Q: The target is the polymerase beta nucleotidyltransferase domain-containing protein from Thermodesulfovibrio.

Target sequence: MKELIEKEKILSKIRDILIKYGNSIKFAYLFGSVAKGHSDEYSDIDIGIYFAENLSDEVKNSVRFEIMDTLEPYKVDICYLDSDDIDPEIFLEATDGIPIIINDEETLYDARIKYVHLFEELKSLA

Starting minibinder: MSEEEKEFKEALKRLILSNSEAFIEFLASVRELAEENEQLKKFINMSPEEMVKFLVKNLSSSTSEELKSFAKAILERMRELGVVQ

This is the structural model for those sequences.
Amino acid sequence: MKELIEKEKILSKIRDILIKYGNSIKFAYLFGSVAKGHSDEYSDIDIGIYFAENLSDEVKNSVRFEIMDTLEPYKVDICYLDSDDIDPEIFLEATDGIPIIINDEETLYDARIKYVHLFEELKSLA
Amino acid sequence: MSEEEKEFKEALKRLILSNSEAFIEFLASVRELAEENEQLKKFINMSPEEMVKFLVKNLSSSTSEELKSFAKAILERMRELGVVQ
């Protein structure tokens, strides 16, 4: 009961922020310990955000700082799901979480297919 | 788009958006069914719309027995995962 209410408050706060940026946010997920229901006052809030192409670093930083400010005193960790350098396993872990907003379902489908294949390739090389 | 095509498209969306374990399990099944056939291996990399067109074409048309059997096996795997009736 208490844990569910806290998670919903966090989701609502993040969603209210991200909606203001419209299609600059293709999709976003809550993941990690808070999403799994294993949170306490010291738990990190793990958020994955897939930004639209050609979005400036200044805008991405503004989104990040607004979320961090709003969620104080929680420690917030923002994962950029649109990064060319993202670990496939991290992308899949994030998008297995709880959706905050999904504005571009097709990009999400294509990315999940891509990263499942990349994850499988990396596993076979290990 | 036919009603059948819409149903398959929605089922594939549910599968792709499912947890990664279920999606990986489906892809592993497809690779096993395709074996060494490079044409069949292409299915794994198809878009959801391409997958739907492949399934509809090969489940309901006269095509090679290999393609029909492959399409039927894919549909059975989707049923086992609970995304198709």

A: All structures and changes in binding here come from computation, not measurement.

Q: The first design makes V56→E in the binder's fourth helix. What happens?

A: V56 has no steady contact with the target. The substitution gives a better predicted binder, which becomes the running best. E56 hydrogen-bonds to target Y109, perhaps anchoring this helix, since binder P48 now meets target H117 and binder V52 meets target Y109 and I113.

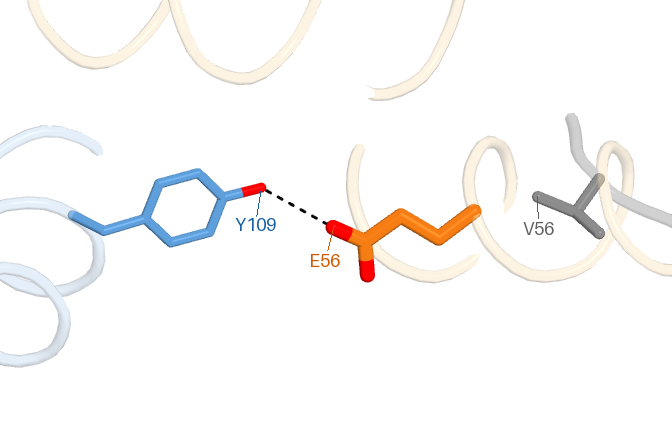
V56→E near target Y109, with the old binder overlaid on the new pose (old side chain gray, new orange, target residues blue). Only one of the repeated predictions is pictured each time, with dashes for its possible hydrogen bonds; the text follows the consensus of the predictions, so the two can differ.

Q: What about V52→E, one turn earlier?

A: V52 rests against target Y109 and I113. This design is a far poorer predicted binder. E52 holds neither contact, and binder E56 loses its hydrogen bond, though other contacts appear. A charge probably suits this hydrophobic patch badly.

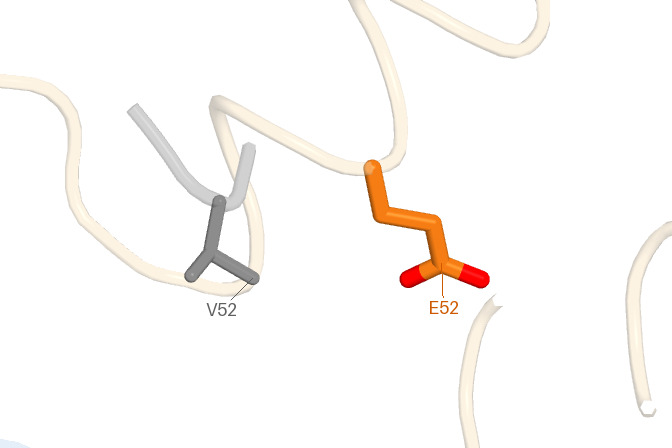
V52→E, with the old binder overlaid on the new pose and no target residue near enough to draw.

Q: And L17→Y together with L27→F?

A: In helix 1, L17 lies against target E105, L108 and Y109, with a backbone hydrogen bond to R112. In helix 2, L27 only grazes target V116 and E120. The pair makes a much poorer predicted binder, with no reliable placement on the target. Either ring may be too bulky, but their effects cannot be separated.

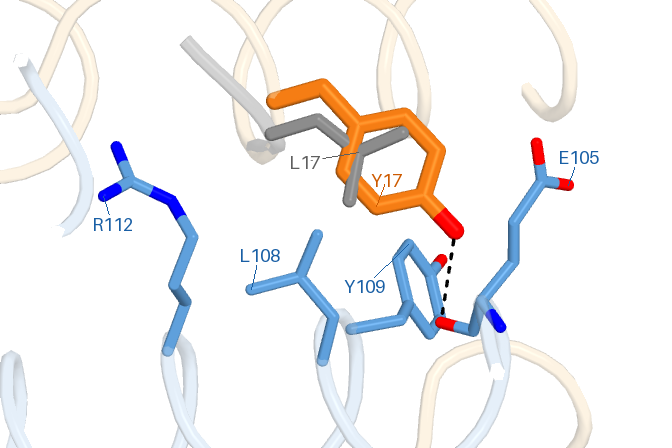
L17→Y with target E105, L108, Y109 and R112.

Q: How does L15→T with E49→Q fare?

A: L15 has no lasting target contact, while E49, in helix 4, touches target I113. The result is a far poorer predicted binder, whose position is uncertain. Threonine might weaken helix 1, or the lost charge might matter.

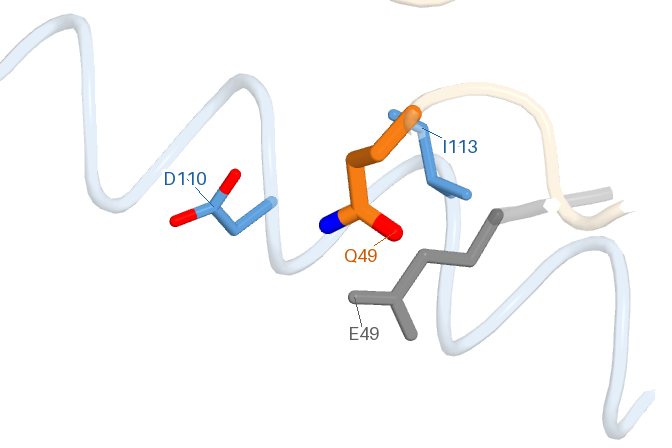
E49→Q, overlaid on the earlier pose, with target D110 and I113.

Q: What does R31→S do in helix 2?

A: R31 forms a salt bridge with target E120. With serine, the design is a much poorer predicted binder. The bridge disappears, as do the contacts of binder P48 and V52, despite gains at binder S20 and I24. Serine presumably lacks the reach and charge this spot needs.

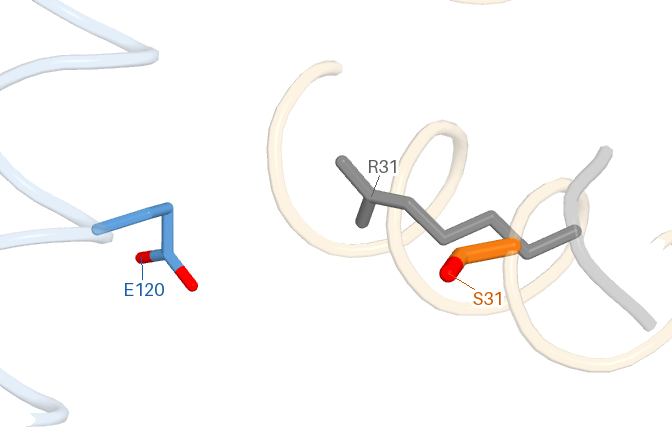
R31→S with target E120.

Q: And E49→R on its own?

A: This replaces the glutamate lying against target I113, and yields a far poorer predicted binder. No dependable arrangement emerges. Both substitutions here remove a negative charge, which may matter, though the contact with I113 does not explain why.

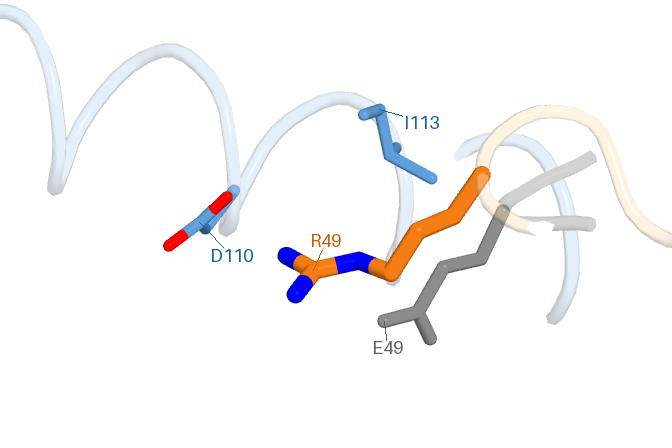
E49→R with target D110 and I113.

Q: Suppose helix 2 takes both S20→A and I24→E?

A: S20 touches target L92 and hydrogen-bonds to D96 through both backbone and side chain; I24 sits against target V116 and F119. The design is a much poorer predicted binder and cannot be placed with confidence. Alanine lacks the bonding hydroxyl and glutamate brings charge to a nonpolar surface, so either could be responsible.

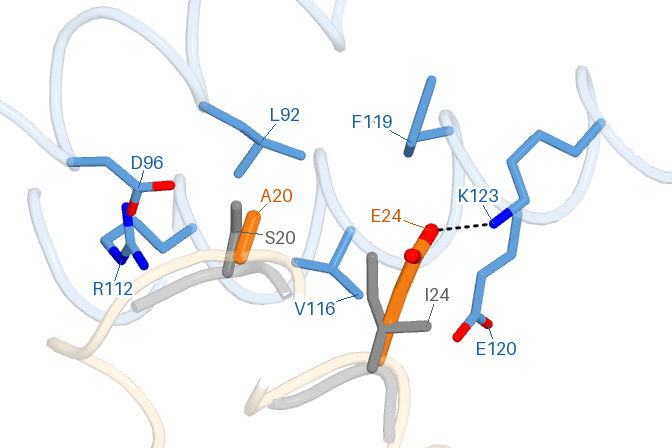
S20→A and I24→E with target L92, D96, R112, V116, F119, E120 and K123.

Q: What about two charge reversals, K13→E and E56→R?

A: K13, in helix 1, makes a salt bridge with target E105 and leans on Y109, the tyrosine that binder E56 bonds to. Reversing both gives a far poorer predicted binder. Neither new residue keeps a steady contact, and binder P48 and V52 lose theirs. Repulsion from target E105 is plausible, but the substitution at 56 could also account for it.

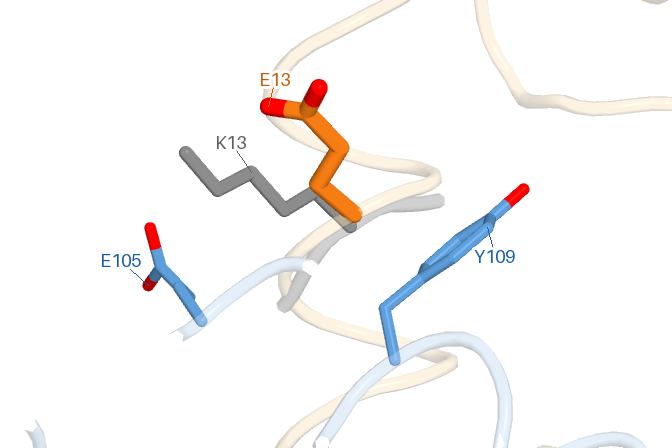
K13→E with target E105 and Y109.

Q: How does S18→N turn out?

A: S18, in helix 1, only brushes target D96 and R112. Asparagine makes this a much poorer predicted binder. It brushes the same pair, while binder S20 gains a hydrogen bond to target R112 and binder P48 and V52 lose their contacts. The binder may shift, but the local contacts do not show why.

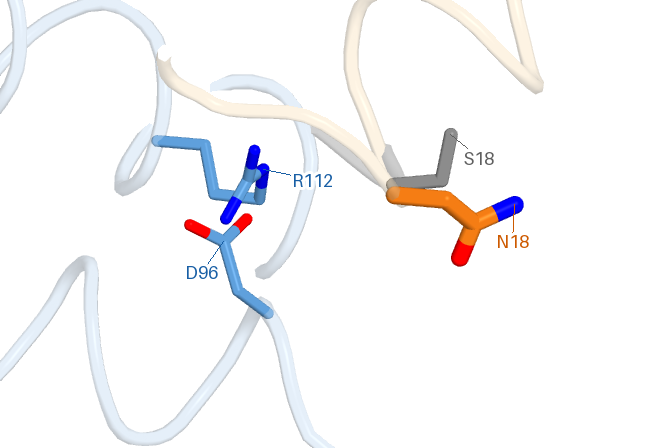
S18→N with target D96 and R112.

Q: And L15→N alone?

A: L15 has no regular partner on the target. The design is a far poorer predicted binder, without a trustworthy bound position. Interface contacts cannot explain this. Leucine may support the binder's own fold, which would also fit the earlier threonine design.

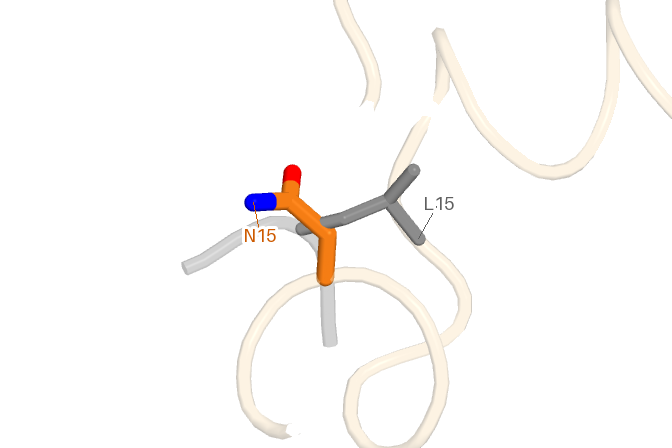
L15→N, overlaid on the earlier pose, with no target residue near enough to draw.

Q: What comes of E56→K?

A: E56 supplies a hydrogen bond to target Y109. Lysine leaves a much poorer predicted binder that has no reliable placement. Glutamate can accept a hydrogen bond from the tyrosine hydroxyl, which probably sets it apart from valine, lysine and arginine.

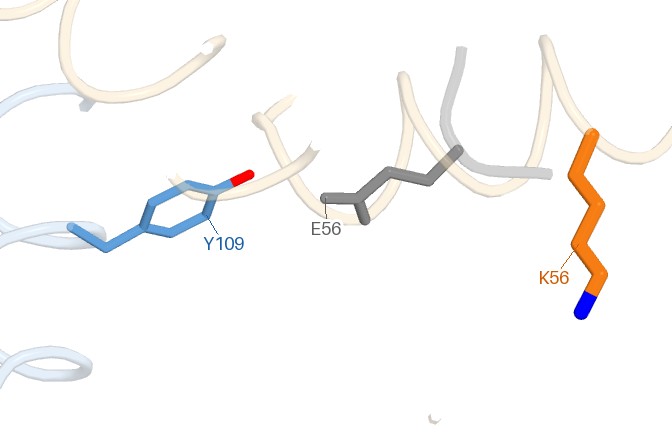
E56→K, overlaid on the earlier pose, with target Y109.

Q: And L17→E?

A: L17 nestles among target E105, L108 and Y109. A far poorer predicted binder results, its docking unresolved. Glutamate would put a negative charge beside E105 and give up hydrophobic packing, both likely costs.

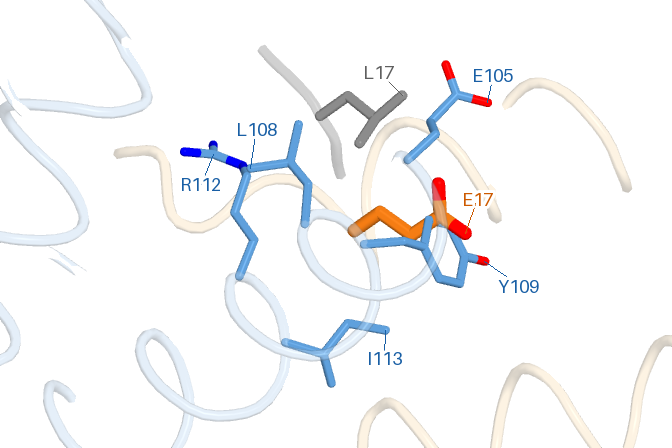
L17→E, overlaid on the earlier pose, with target E105, L108, Y109, R112 and I113.

Q: What does S18→D do?

A: S18 sits just within reach of target D96 and R112. This is a much poorer predicted binder. Aspartate still only skims them, but binder I16 loses target I113, binder V52 loses target Y109, and binder P48 moves from target H117 to Y109. Like the similarly shaped asparagine, it may nudge the binder out of register.

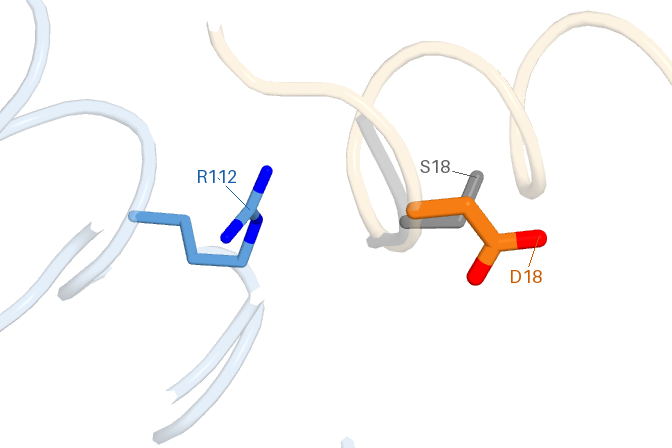
S18→D with target R112.

Q: How about I16→V in helix 1?

A: I16 presses against target Y109 and I113 and has a backbone hydrogen bond to R112. Valine makes a better predicted binder and joins E56 in the running best. It keeps all those contacts, while binder E49 now touches and hydrogen-bonds to target H117. The smaller side chain may let helix 4 settle closer.

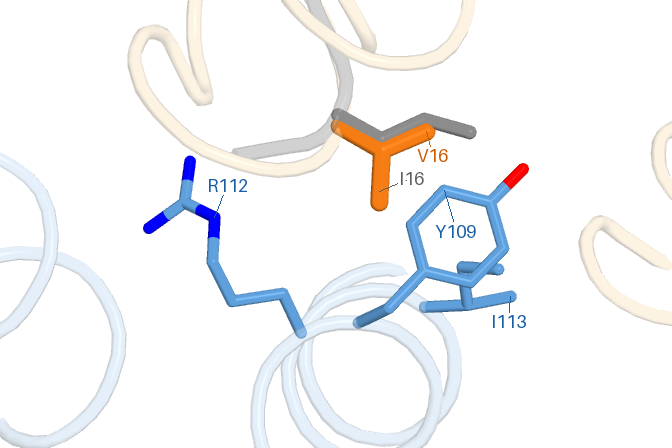
I16→V with target Y109, R112 and I113.

Q: And next door, L17→I?

A: L17 still contacts target E105, L108, Y109 and R112. Its isomer gives a far poorer predicted binder, with no convincing bound arrangement. Taken with the tyrosine and glutamate designs, this suggests that leucine's shape matters as well as its hydrophobicity.

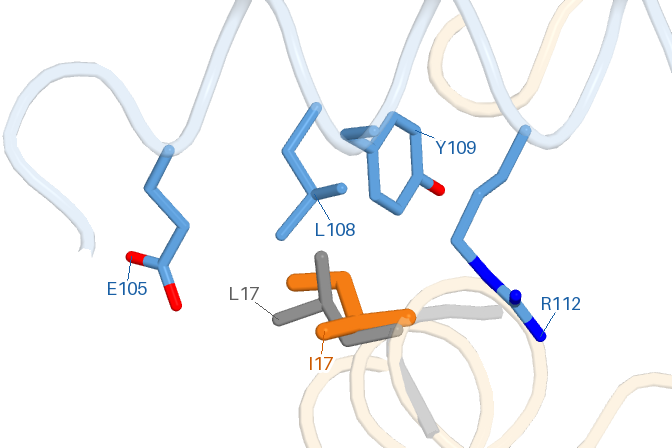
L17→I with target E105, L108, Y109 and R112.

Q: What happens with K13→R plus S18→T?

A: K13 pairs with target E105 and touches Y109, while S18 lightly meets target D96 and R112. The design is a better predicted binder, so both substitutions enter the running best. R13 keeps Y109 and bridges to both E105 and E106; T18 stays as marginal as serine. Arginine's broader charged group is a plausible cause, but neither substitution is tested alone.

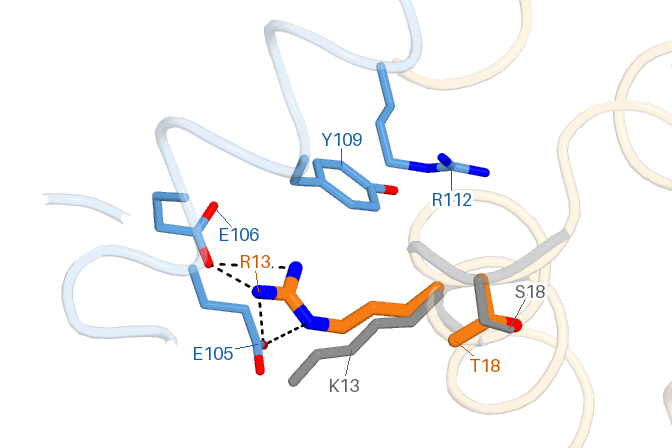
K13→R and S18→T with target E105, E106, Y109 and R112.

Q: And A22→L in helix 2?

A: A22 makes no consistent contact with the target. As a predicted binder the design is about the same, and the running best keeps alanine. Leucine finds no partner either, probably because this position lies outside the interface.

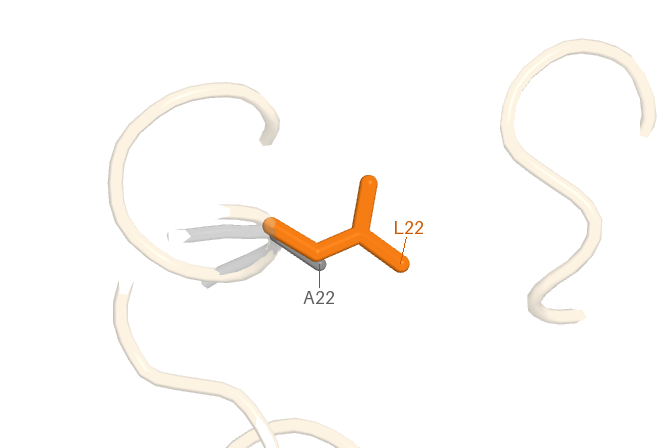
A22→L, with no target residue near enough to draw.

Q: Which design is best overall?

A: The one carrying K13→R, I16→V, S18→T and V56→E. It is a far better predicted binder than the start, with a confidently modelled interface.

Final sequence: MSEEEKEFKEALRRLVLTNSEAFIEFLASVRELAEENEQLKKFINMSPEEMVKFLEKNLSSSTSEELKSFAKAILERMRELGVVQ

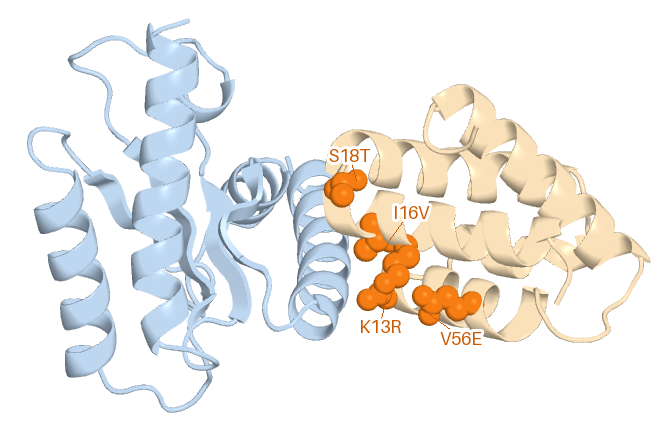
The final complex, with the target pale blue, the binder pale orange and side chains that differ from the start as orange spheres.

Q: What does this target want from a binder?

A: The predictions favor closely fitted nonpolar side chains along target L108, Y109, I113, V116 and F119. The binder supplies valine at 16 and 52, leucine specifically at 17, phenylalanine at 23 and isoleucine at 24, with P48 against target H117, though F23 and P48 are never varied.

Around these, they favor matched polar partners: arginine at 13 for target E105 and E106, serine at 20 for D96, arginine at 31 for E120, glutamate at 49 for H117 and glutamate at 56 for Y109. The choices at 13, 20 and 24 rest on paired substitutions and are less certain.

In the binder, they disfavor glutamate at 17 or 52, reshaping L17, shortening R31 to serine, and positive charge at 49 or 56. Even positions with little or no contact call for care: the predictions favor keeping leucine at 15, and serine or threonine at 18 over asparagine or aspartate.